Side-chain choices for a nanobody against a DUF309 protein

The starting design is a nanobody modelled against the helices of a DUF309 domain-containing protein from Bacillales, which it meets with all three CDR loops and some framework. Nothing here is measured: structures and outcomes are all predictions.

Target: MTYPAEYINYLVHFHGDRDYFECHEELEELWKQDPKGKRKHHLVGLIQIAVSLYHHRRGNFSGAFRMMANAISIIEQNRKPLKEFGLNTETLIPILKERLNDIQNHVAYKSFNLPIGHPALIRICNEQCESLGFIWGSESQLDNIELIEKHKRRDRSEVIAERELQKLKKAQAPCSSPKNLSDTD

Starting nanobody: EVQLVESGGGLVQPGGSLRLSCAASGFTFSDYHMSWVRQAPGKGLEWVAVIVDSLDAMDYVDSVKGRFTISRDNAKKSLYLQMNSLRAEDTAVYYCARLDIYNFDDFKEAFDVRGQGTLVTVSS

Here is the predicted structure of the unmutated complex.
């Protein structure tokens, strides 16, 4: 059994240092390897779990809610490829639904672990965690501002400028403007 | 072509009620999570409410919780917002929007707003 390196990195960051921003970066890199129209939806669902937890930890409950709701919808539609990725989807879906309810009720963030059902995958991830000095299943370090606000520390000025150029190249859109990188609360 | 058409706005006194409607066409309505957003004079778009049909779940911005209720009728391809106990700060143009369930950009809000909106004015 082999797993993409980006997926192993996702799992290691998800459970080790709780770096959900890096989780997003790793799986987006894997997702981009396929051409548009052939990109894998189950990777989107996994990215959205990490993004939801990032926002939950920051206290952005509305962004966390929408992202978790999207993730659940996609995971329910993509059980087979997620099982092939070593996840127990029968256990995963109720865990995510419980988190969505917590987010809806503004319950404070707590970490959770994805239910991995393949022993070989567990072994690979534990070895990687150990080599990096992580403890699998550790709680988030809530006082680590660099980690919690990691999206704000990256210089996104070039990305923002590119997006503004793309808007200008498109036909005039009706009254909508996705112009801020920060979520609404 | 995808169309979202809002209606039901008007002038109302503080404490009053309005029911907004959104008629959807050009897409499979039941496949989308739906949202209301609003734009107060001189301000940007603010998310108001979302309804996730497949999970039977709704969420609201704190300032409208307990006063506003989002609902949908998939057979009529319609989205609704019942607004009670209206306040002056609820004055805005209200738009319905689709959520893109495949969006994973963790640092942007993306609302698919297509209509002209419907103006709600809360004034004595």
């Amino acid at each position: 059994m082999t797993y993409p390196a980006e997926y192993i990195n996702y799992l290691v960051h998800f459970h080790g240092d709780r770096d959900y921003f890096e989780c997003h970066e790793e799986l987006e890199e894997l997702w981009k390897q396929d051409p548009k129209g052939k990109r894998k939806h189950h990777l989107v669902g996994l990215i959205q779990i990490a993004v939801s937890l990032y926002h939950h930890r920051r206290g952005n409950f509305s962004g966390a809610f929408r992202m978790m709701a999207n993730a659940i919808s996609i995971i329910e539609q993509n059980r087979k490829p997620l099982k092939e990725f070593g996840l127990n989807t029968e256990t995963l879906i109720p865990i995510l639904k419980e988190r969505l309810n917590d987010i809806q009720n503004h319950v404070a963030y707590k970490s959770f672990n994805l239910p991995i059902g393949h022993p070989a995958l567990i072994r690979i991830c534990n070895e990687q965690c150990e080599s990096l000095g992580f403890i699998w299943g550790s709680e988030s370090q809530l006082d680590n501002i660099e980690l919690i606000e990691k999206h704000k520390r990256r210089d996104r000025s070039e990305v923002i400028a590119e997006r503004e150029l793309q808007k200008l190249k498109k036909a005039q859109a009706p009254c909508s403007s996705p112009k801020n990188l920060s979520d609404t609360d | 072509e995808v169309q979202l058409v809002e209606s039901g706005g008007g002038l109302v006194q503080p404490g009053g009620s309005l029911r907004l409607s959104c008629a959807a066409s050009g897409f499979t309505f039941s496949d989308y999570h739906m949202s209301w957003v609003r734009q107060a004079p001189g301000k940007g778009l603010e998310w108001v409410a979302v309804i996730v049909d497949s999970l039977d779940a709704m969420d609201y911005v704190d300032s409208v919780k307990g006063r506003f209720t989002i609902s949908r009728d998939n057979a009529k391809k319609s989205l609704y917002l019942q607004m009670n106990s209206l306040r002056a700060e609820d004055t805005a143009v209200y738009y319905c929007a689709r959520l893109d369930i495949y969006n994973f950009d963790d640092f942007k809000e993306a609302f698919d707003v297509r209509g002209q909106g419907t103006l709600v004015t809360v004034s004595s």

Numbering is sequential along each chain, without an antibody scheme. CDR2 gathers around target Phe65 and Ala69, while CDR3 reaches from target Arg66 past Gln48 to Trp31. Each candidate mutates the parent sequence, meaning the best nanobody so far.

1. What happens with asparagine in place of Asp59, in CDR2? Prediction: the modelled interface deteriorates. Asp59 rests against target Phe65, but with asparagine the nanobody cannot be placed reliably. The side chains are similar in size, so the charge or hydrogen-bonding pattern may matter.

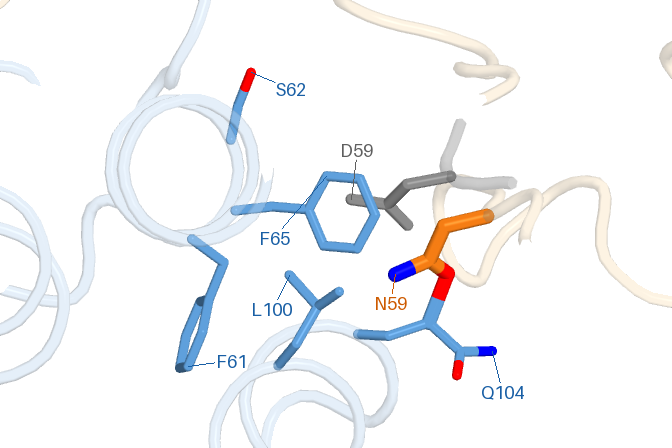
Asparagine (orange, new) in place of Asp59 (gray, old), with target Ser62, Phe65 and Gln104 in blue. Each close-up shows one of several predicted models, with close polar atoms joined by dashes; only those that persist from model to model count as bonds in the text.

2. How does serine in place of Asp106, in CDR3, fare? Prediction: about level, so the parent sequence stays. Aspartate contacts target Val51 and makes a backbone hydrogen bond to target His55. Serine, in a shifted pose, only grazes these and target Met67, suggesting that aspartate contributes little.

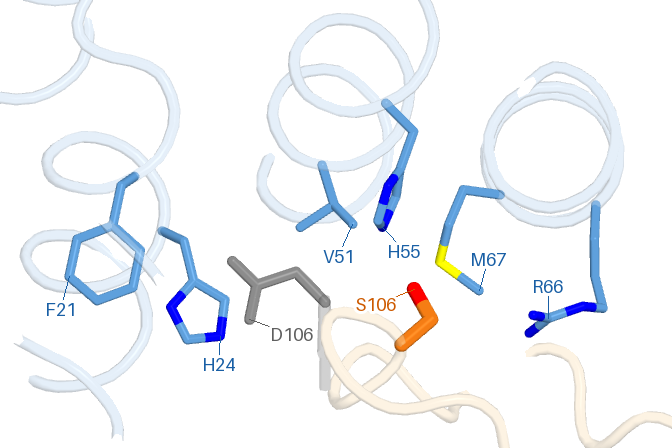
Serine in place of Asp106, with target Val51, His55 and Met67.

3. What about glutamate in place of Val52 in CDR2, with phenylalanine in place of Tyr102 in CDR3? Prediction: this candidate comes out far behind, without a dependable pose. Val52 lies against target Phe65 and Ala69, and Tyr102 against target His41 and Ile74. Putting charge on a nonpolar patch could be costly, as could losing the tyrosine hydroxyl.

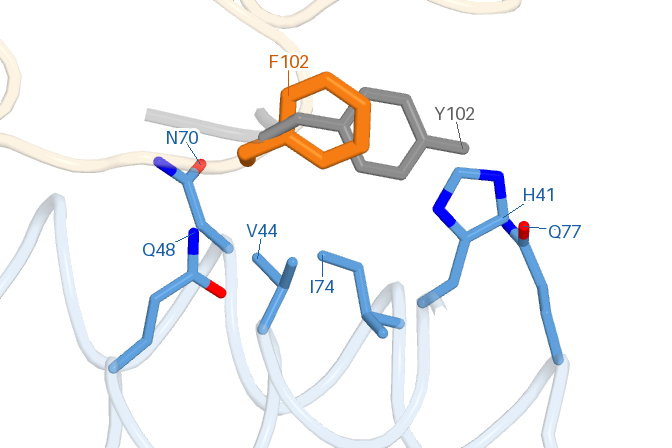
Phenylalanine in place of Tyr102, overlaid on the parent pose, with target His41 and Ile74.

4. What does proline in place of Asp106 do? Prediction: the modelled interface improves, and Pro106 enters the parent sequence. The pose shifts, and proline retains the contact with target Val51 and the backbone bond to His55 while adding target Phe21 and His24. Its nonpolar ring plausibly suits these neighbours better than a carboxylate, and may stiffen the loop.

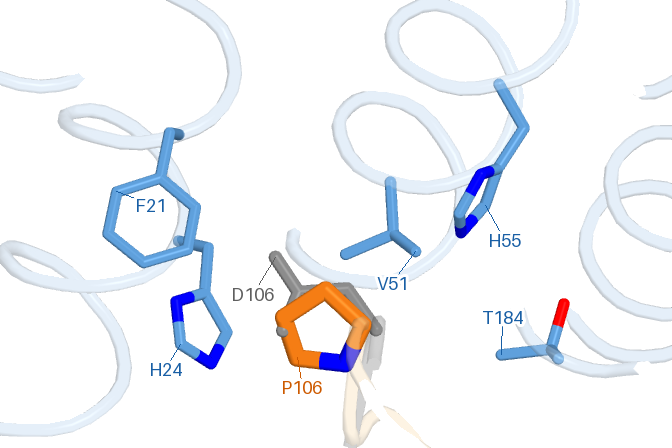
Proline in place of Asp106, with target Phe21, His24, Val51 and His55.

5. How does CDR3 take phenylalanine in place of Leu99 and tryptophan in place of Tyr102? Prediction: the pair falls far behind. Position 99 still meets target Arg66, and tryptophan adds target Val44 to His41 and Ile74. These contacts do not explain the loss, though the shifted pose may reflect crowding by the larger rings.

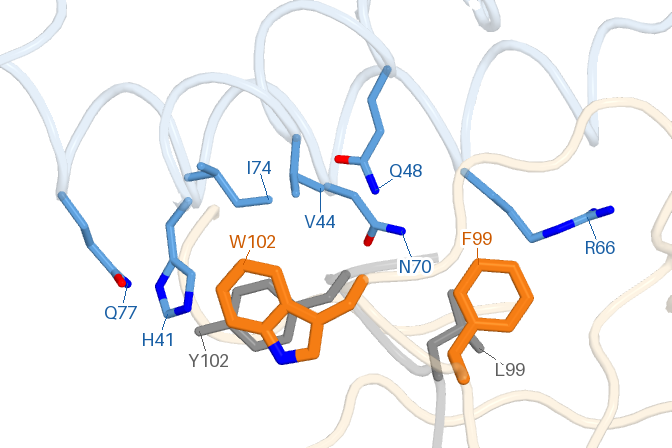
Phenylalanine in place of Leu99 and tryptophan in place of Tyr102, with target His41, Val44, Arg66 and Ile74.

6. And tryptophan in place of Val52? Prediction: the modelled interface deteriorates sharply. Valine sits against target Ala69, whereas tryptophan leaves the nanobody's placement uncertain. Both are hydrophobic, so the likely difficulty is fitting a bulky indole so close to the helix.

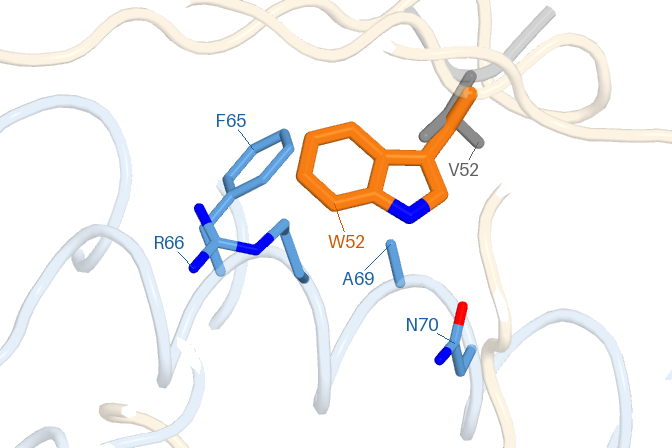
Tryptophan in place of Val52, overlaid on the parent pose, with target Phe65 and Ala69.

7. What follows from valine in place of Leu99 and aspartate in place of Lys108, both in CDR3? Prediction: essentially no change, and neither is kept. Leucine's contact with target Arg66 gives way to a light touch on Asn70. Lysine only skims target Ser182 and Thr184, while aspartate forms a salt bridge with target Arg163. Gains and losses may cancel as the pose moves.

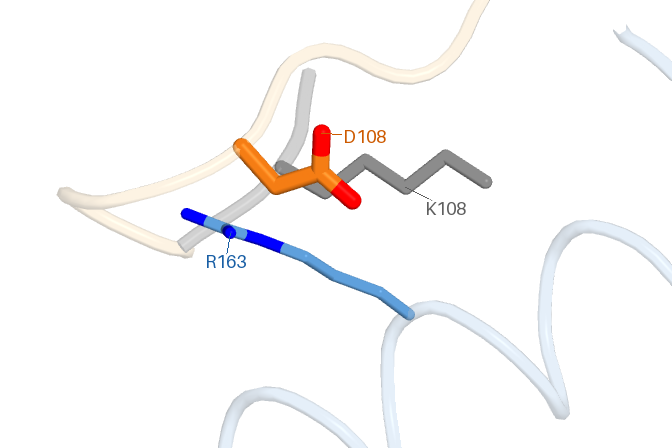
Aspartate in place of Lys108, the parent overlaid on the new pose, with target Arg163.

8. Where does glutamine in place of Tyr102 leave the design? Prediction: far behind. Tyrosine lies against target His41 and Ile74, but glutamine scarcely reaches His41. The pose changes, and nanobody Ile101 and Asn103 lose their backbone hydrogen bonds to target Gln48. The aromatic ring therefore seems to hold this stretch of CDR3 in position.

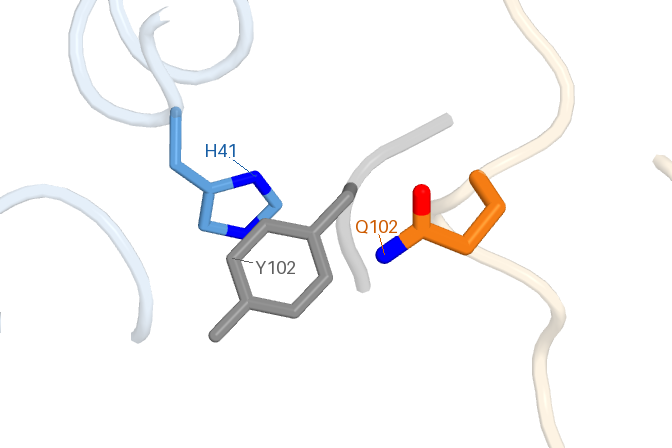
Glutamine in place of Tyr102, the parent overlaid on the new pose, with target His41.

9. What if CDR3 carries arginine in place of Phe104 and leucine in place of Phe107? Prediction: the modelled interface deteriorates. Phe104 nestles among target His24, Glu28, Trp31, Val44 and Ile47; arginine keeps these neighbours and forms a salt bridge to Glu28. Leucine retains target His151 but loses Phe21 and Arg154. The new charge pair apparently cannot make up for lost aromatic packing, though either mutation could be responsible.

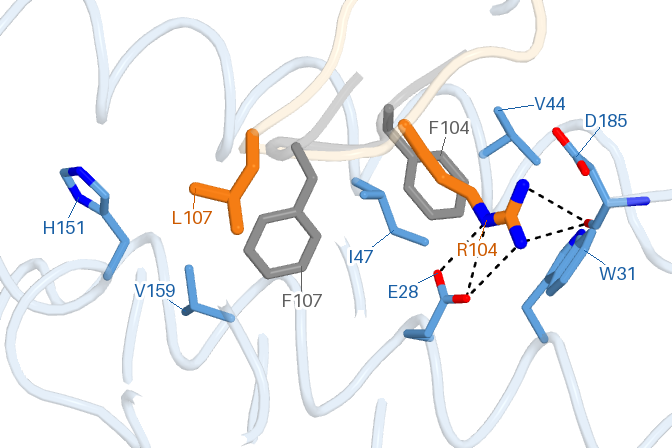
Arginine in place of Phe104 and leucine in place of Phe107, the parent overlaid on the new pose, with target Glu28, Trp31 and His151.

10. How does asparagine in place of Ile101, in CDR3, compare? Prediction: it comes out far behind, with no trustworthy pose. Ile101 leans on target Asn70 and bonds through its backbone to target Gln48. Asparagine offers the same backbone, which suggests that the branched, nonpolar side chain is what seats this residue.

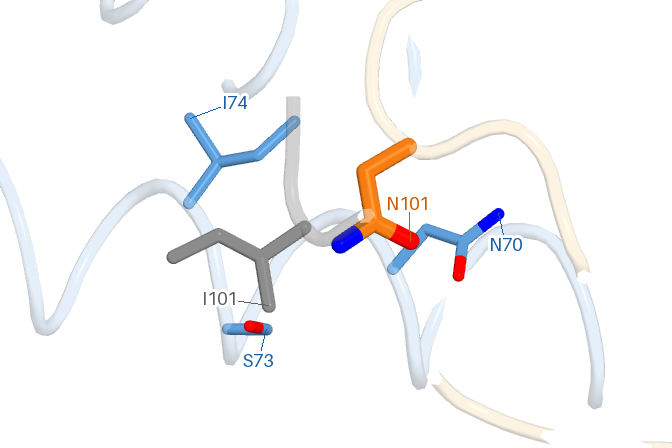
Asparagine in place of Ile101, with target Asn70, Ser73 and Ile74.

11. What comes of glutamate in place of Asp59, with tryptophan in place of Phe111 in CDR3? Prediction: a large deterioration of the modelled interface. Glutamate still meets target Phe65, and tryptophan presses on target Arg66, which phenylalanine only brushes. However, nanobody Phe104 loses target His24 as the pose shifts. Extra bulk at either site may displace the binder.

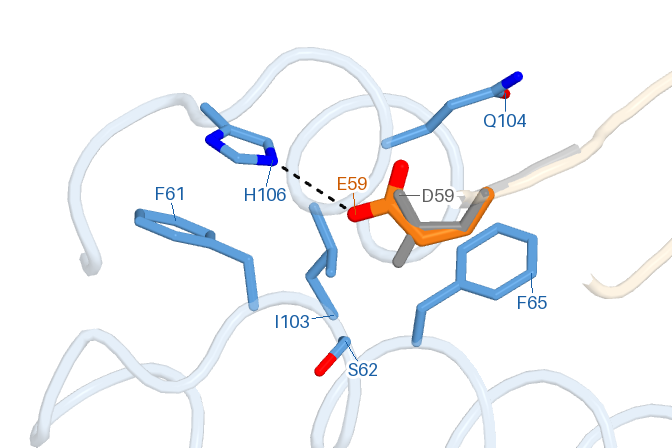
Glutamate in place of Asp59, the parent overlaid on the new pose, with target Phe65 and Gln104.

12. What about tyrosine in place of Ile101 together with arginine in place of Phe104? Prediction: this candidate lands far behind. The parent's residues engage target Gln48, Asn70 and the patch around Trp31, but no reliable arrangement emerges for their replacements. Disturbing two closely packed positions probably unseats CDR3, though their shares cannot be separated.

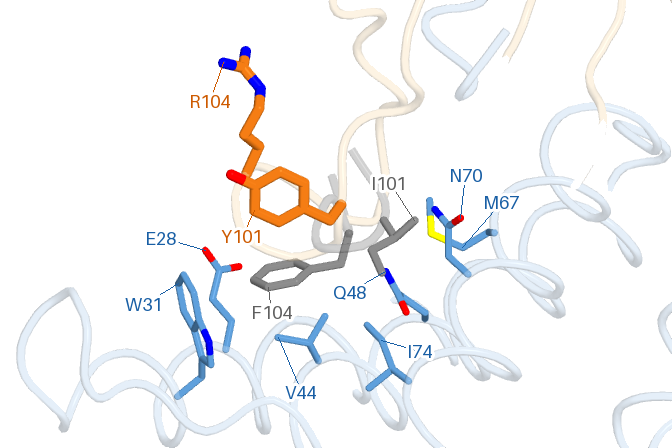
Tyrosine in place of Ile101 and arginine in place of Phe104, overlaid on the parent pose, with target Trp31, Gln48 and Asn70.

13. How do phenylalanine in place of Leu99 and glycine in place of Pro106 fare? Prediction: they come out behind. Phenylalanine adds target Asn70 to the Arg66 contact. Glycine keeps the backbone bond to target His55 but gives up proline's packing against Phe21, His24 and Val51. Nanobody His33 also loses its hydrogen bond to target Ser73. A looser loop or a crowded position 99 could account for the result.

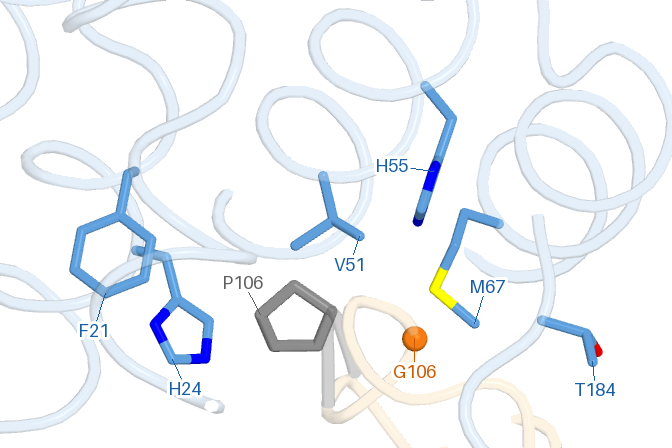
Glycine in place of Pro106, with target Phe21, His24, Val51 and His55.

14. What does lysine in place of Val50, in CDR2, do? Prediction: the modelled interface deteriorates greatly. Valine fits against target Phe65 and Arg66, whereas lysine yields no convincing pose. A long, positive side chain probably suits neither the available space nor the neighbouring arginine.

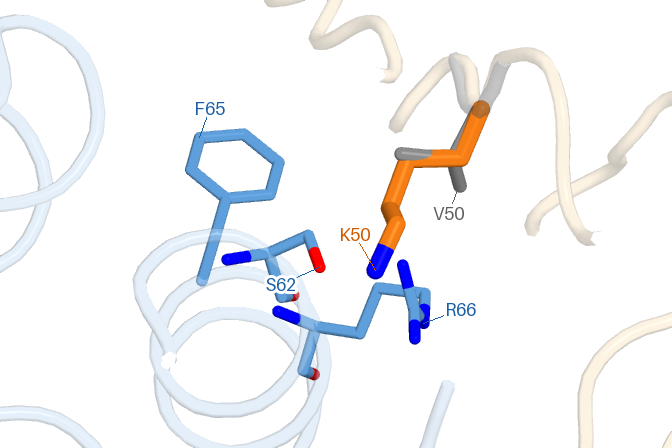
Lysine in place of Val50, overlaid on the parent pose, with target Phe65 and Arg66.

15. And leucine in place of Ser54 in CDR2, plus leucine in place of Lys108? Prediction: the combination comes out far behind. Serine grazes target Ser73, and its replacement grazes Ser73 and Gln77. Position 108 loses its faint contacts with the target's tail, and nanobody Trp47 slips off target Arg66. Such modest changes do not readily explain so large a loss.

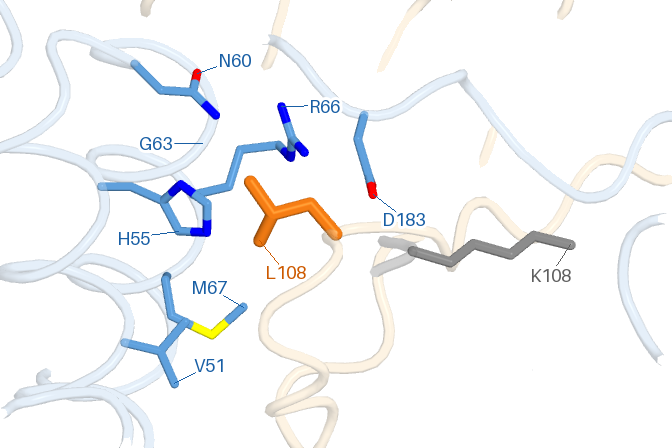
Leucine in place of Lys108, with target His55, Arg66 and Asp183.

16. What happens with valine in place of Leu99 and glycine in place of Ala110, both in CDR3? Prediction: the candidate comes out ahead, and both mutations join the parent sequence. Valine trades target Arg66 for a slight touch on Asn70, while position 110 has no lasting contact before or after. Nanobody His33 gains target Ala69 and Phe107 gains target His55, though Phe104 loses target His24. Smaller side chains may let the loop resettle, but neither mutation is tested alone.

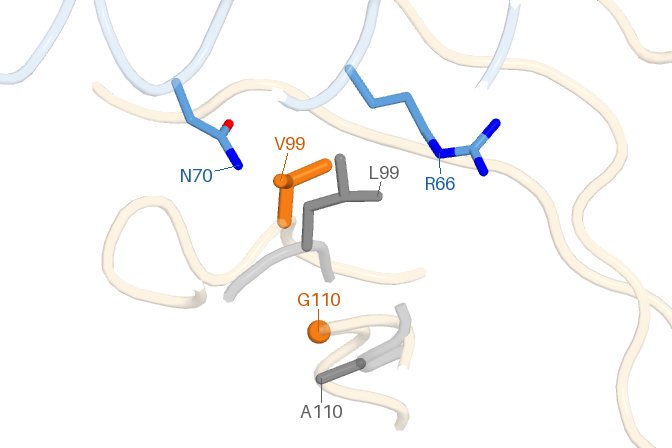
Valine in place of Leu99 and glycine in place of Ala110, with target Arg66 and Asn70.

17. What follows from alanine in place of Asp53 in CDR2 and isoleucine in place of Glu109 in CDR3? Prediction: the modelled interface improves, and both are carried forward. Position 53 has no steady partner either way. Glutamate's salt bridge with target Arg66 becomes a glancing contact. Nanobody Phe104 regains target His24, while Pro106 loses it and both Pro106 and Phe107 let go of target His55. The contacts leave the gain unexplained; removing two carboxylates might lower the cost of shedding water.

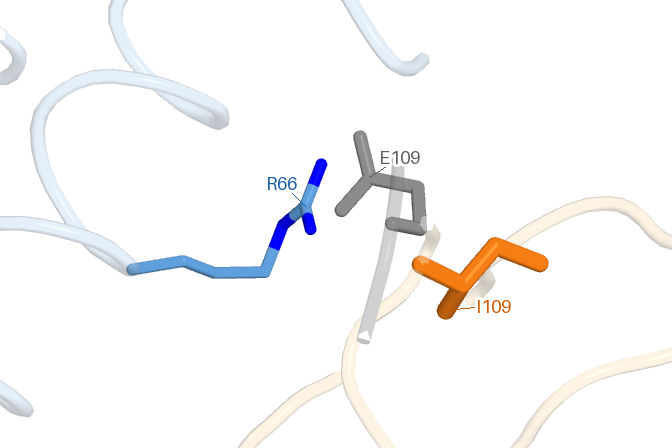
Isoleucine in place of Glu109, with target Arg66.

Candidate 17 is the best design overall, carrying Ala53, Val99, Pro106, Ile109 and Gly110. It comes out far ahead of the start in the prediction, with a confidently modelled interface.

Final nanobody: EVQLVESGGGLVQPGGSLRLSCAASGFTFSDYHMSWVRQAPGKGLEWVAVIVASLDAMDYVDSVKGRFTISRDNAKKSLYLQMNSLRAEDTAVYYCARVDIYNFDPFKIGFDVRGQGTLVTVSS

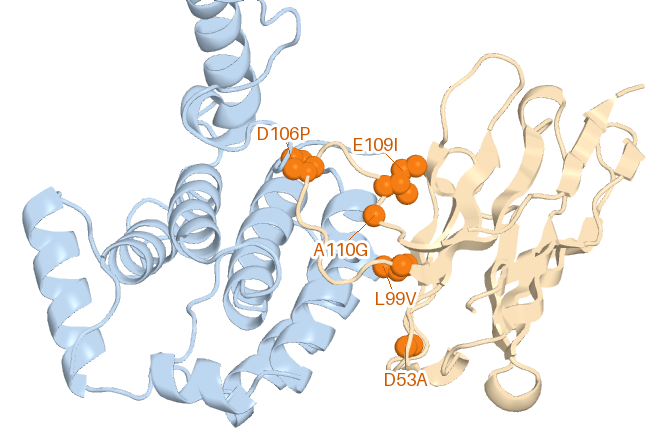
The final complex, with the target pale blue, the nanobody pale orange and side chains that differ from the start as orange spheres.

What, then, does this target want from a binder? In CDR3, the predictions favor branched, nonpolar Ile101 against target Asn70 and Ile74, aromatic Tyr102 against target His41 and Ile74, and Phe104 in the patch around target Trp31, with backbone hydrogen bonds to target Gln48. Around target Phe65, they favor compact Val50, Val52 and Ala57, and aspartate at 59. Nanobody His33 and Lys65 add hydrogen bonds to target Ser73 and His106 respectively, while Trp47 covers target Ser62 and Arg66.

The predictions also favor proline at 106 and the paired changes at 99 and 110 and at 53 and 109, perhaps through loop shape, since none is a main contact in the final complex. They argue against lysine at 50, bulk at 52 and polar amides at 101 or 102, and against assuming that an extra salt bridge or a larger ring makes a better interface.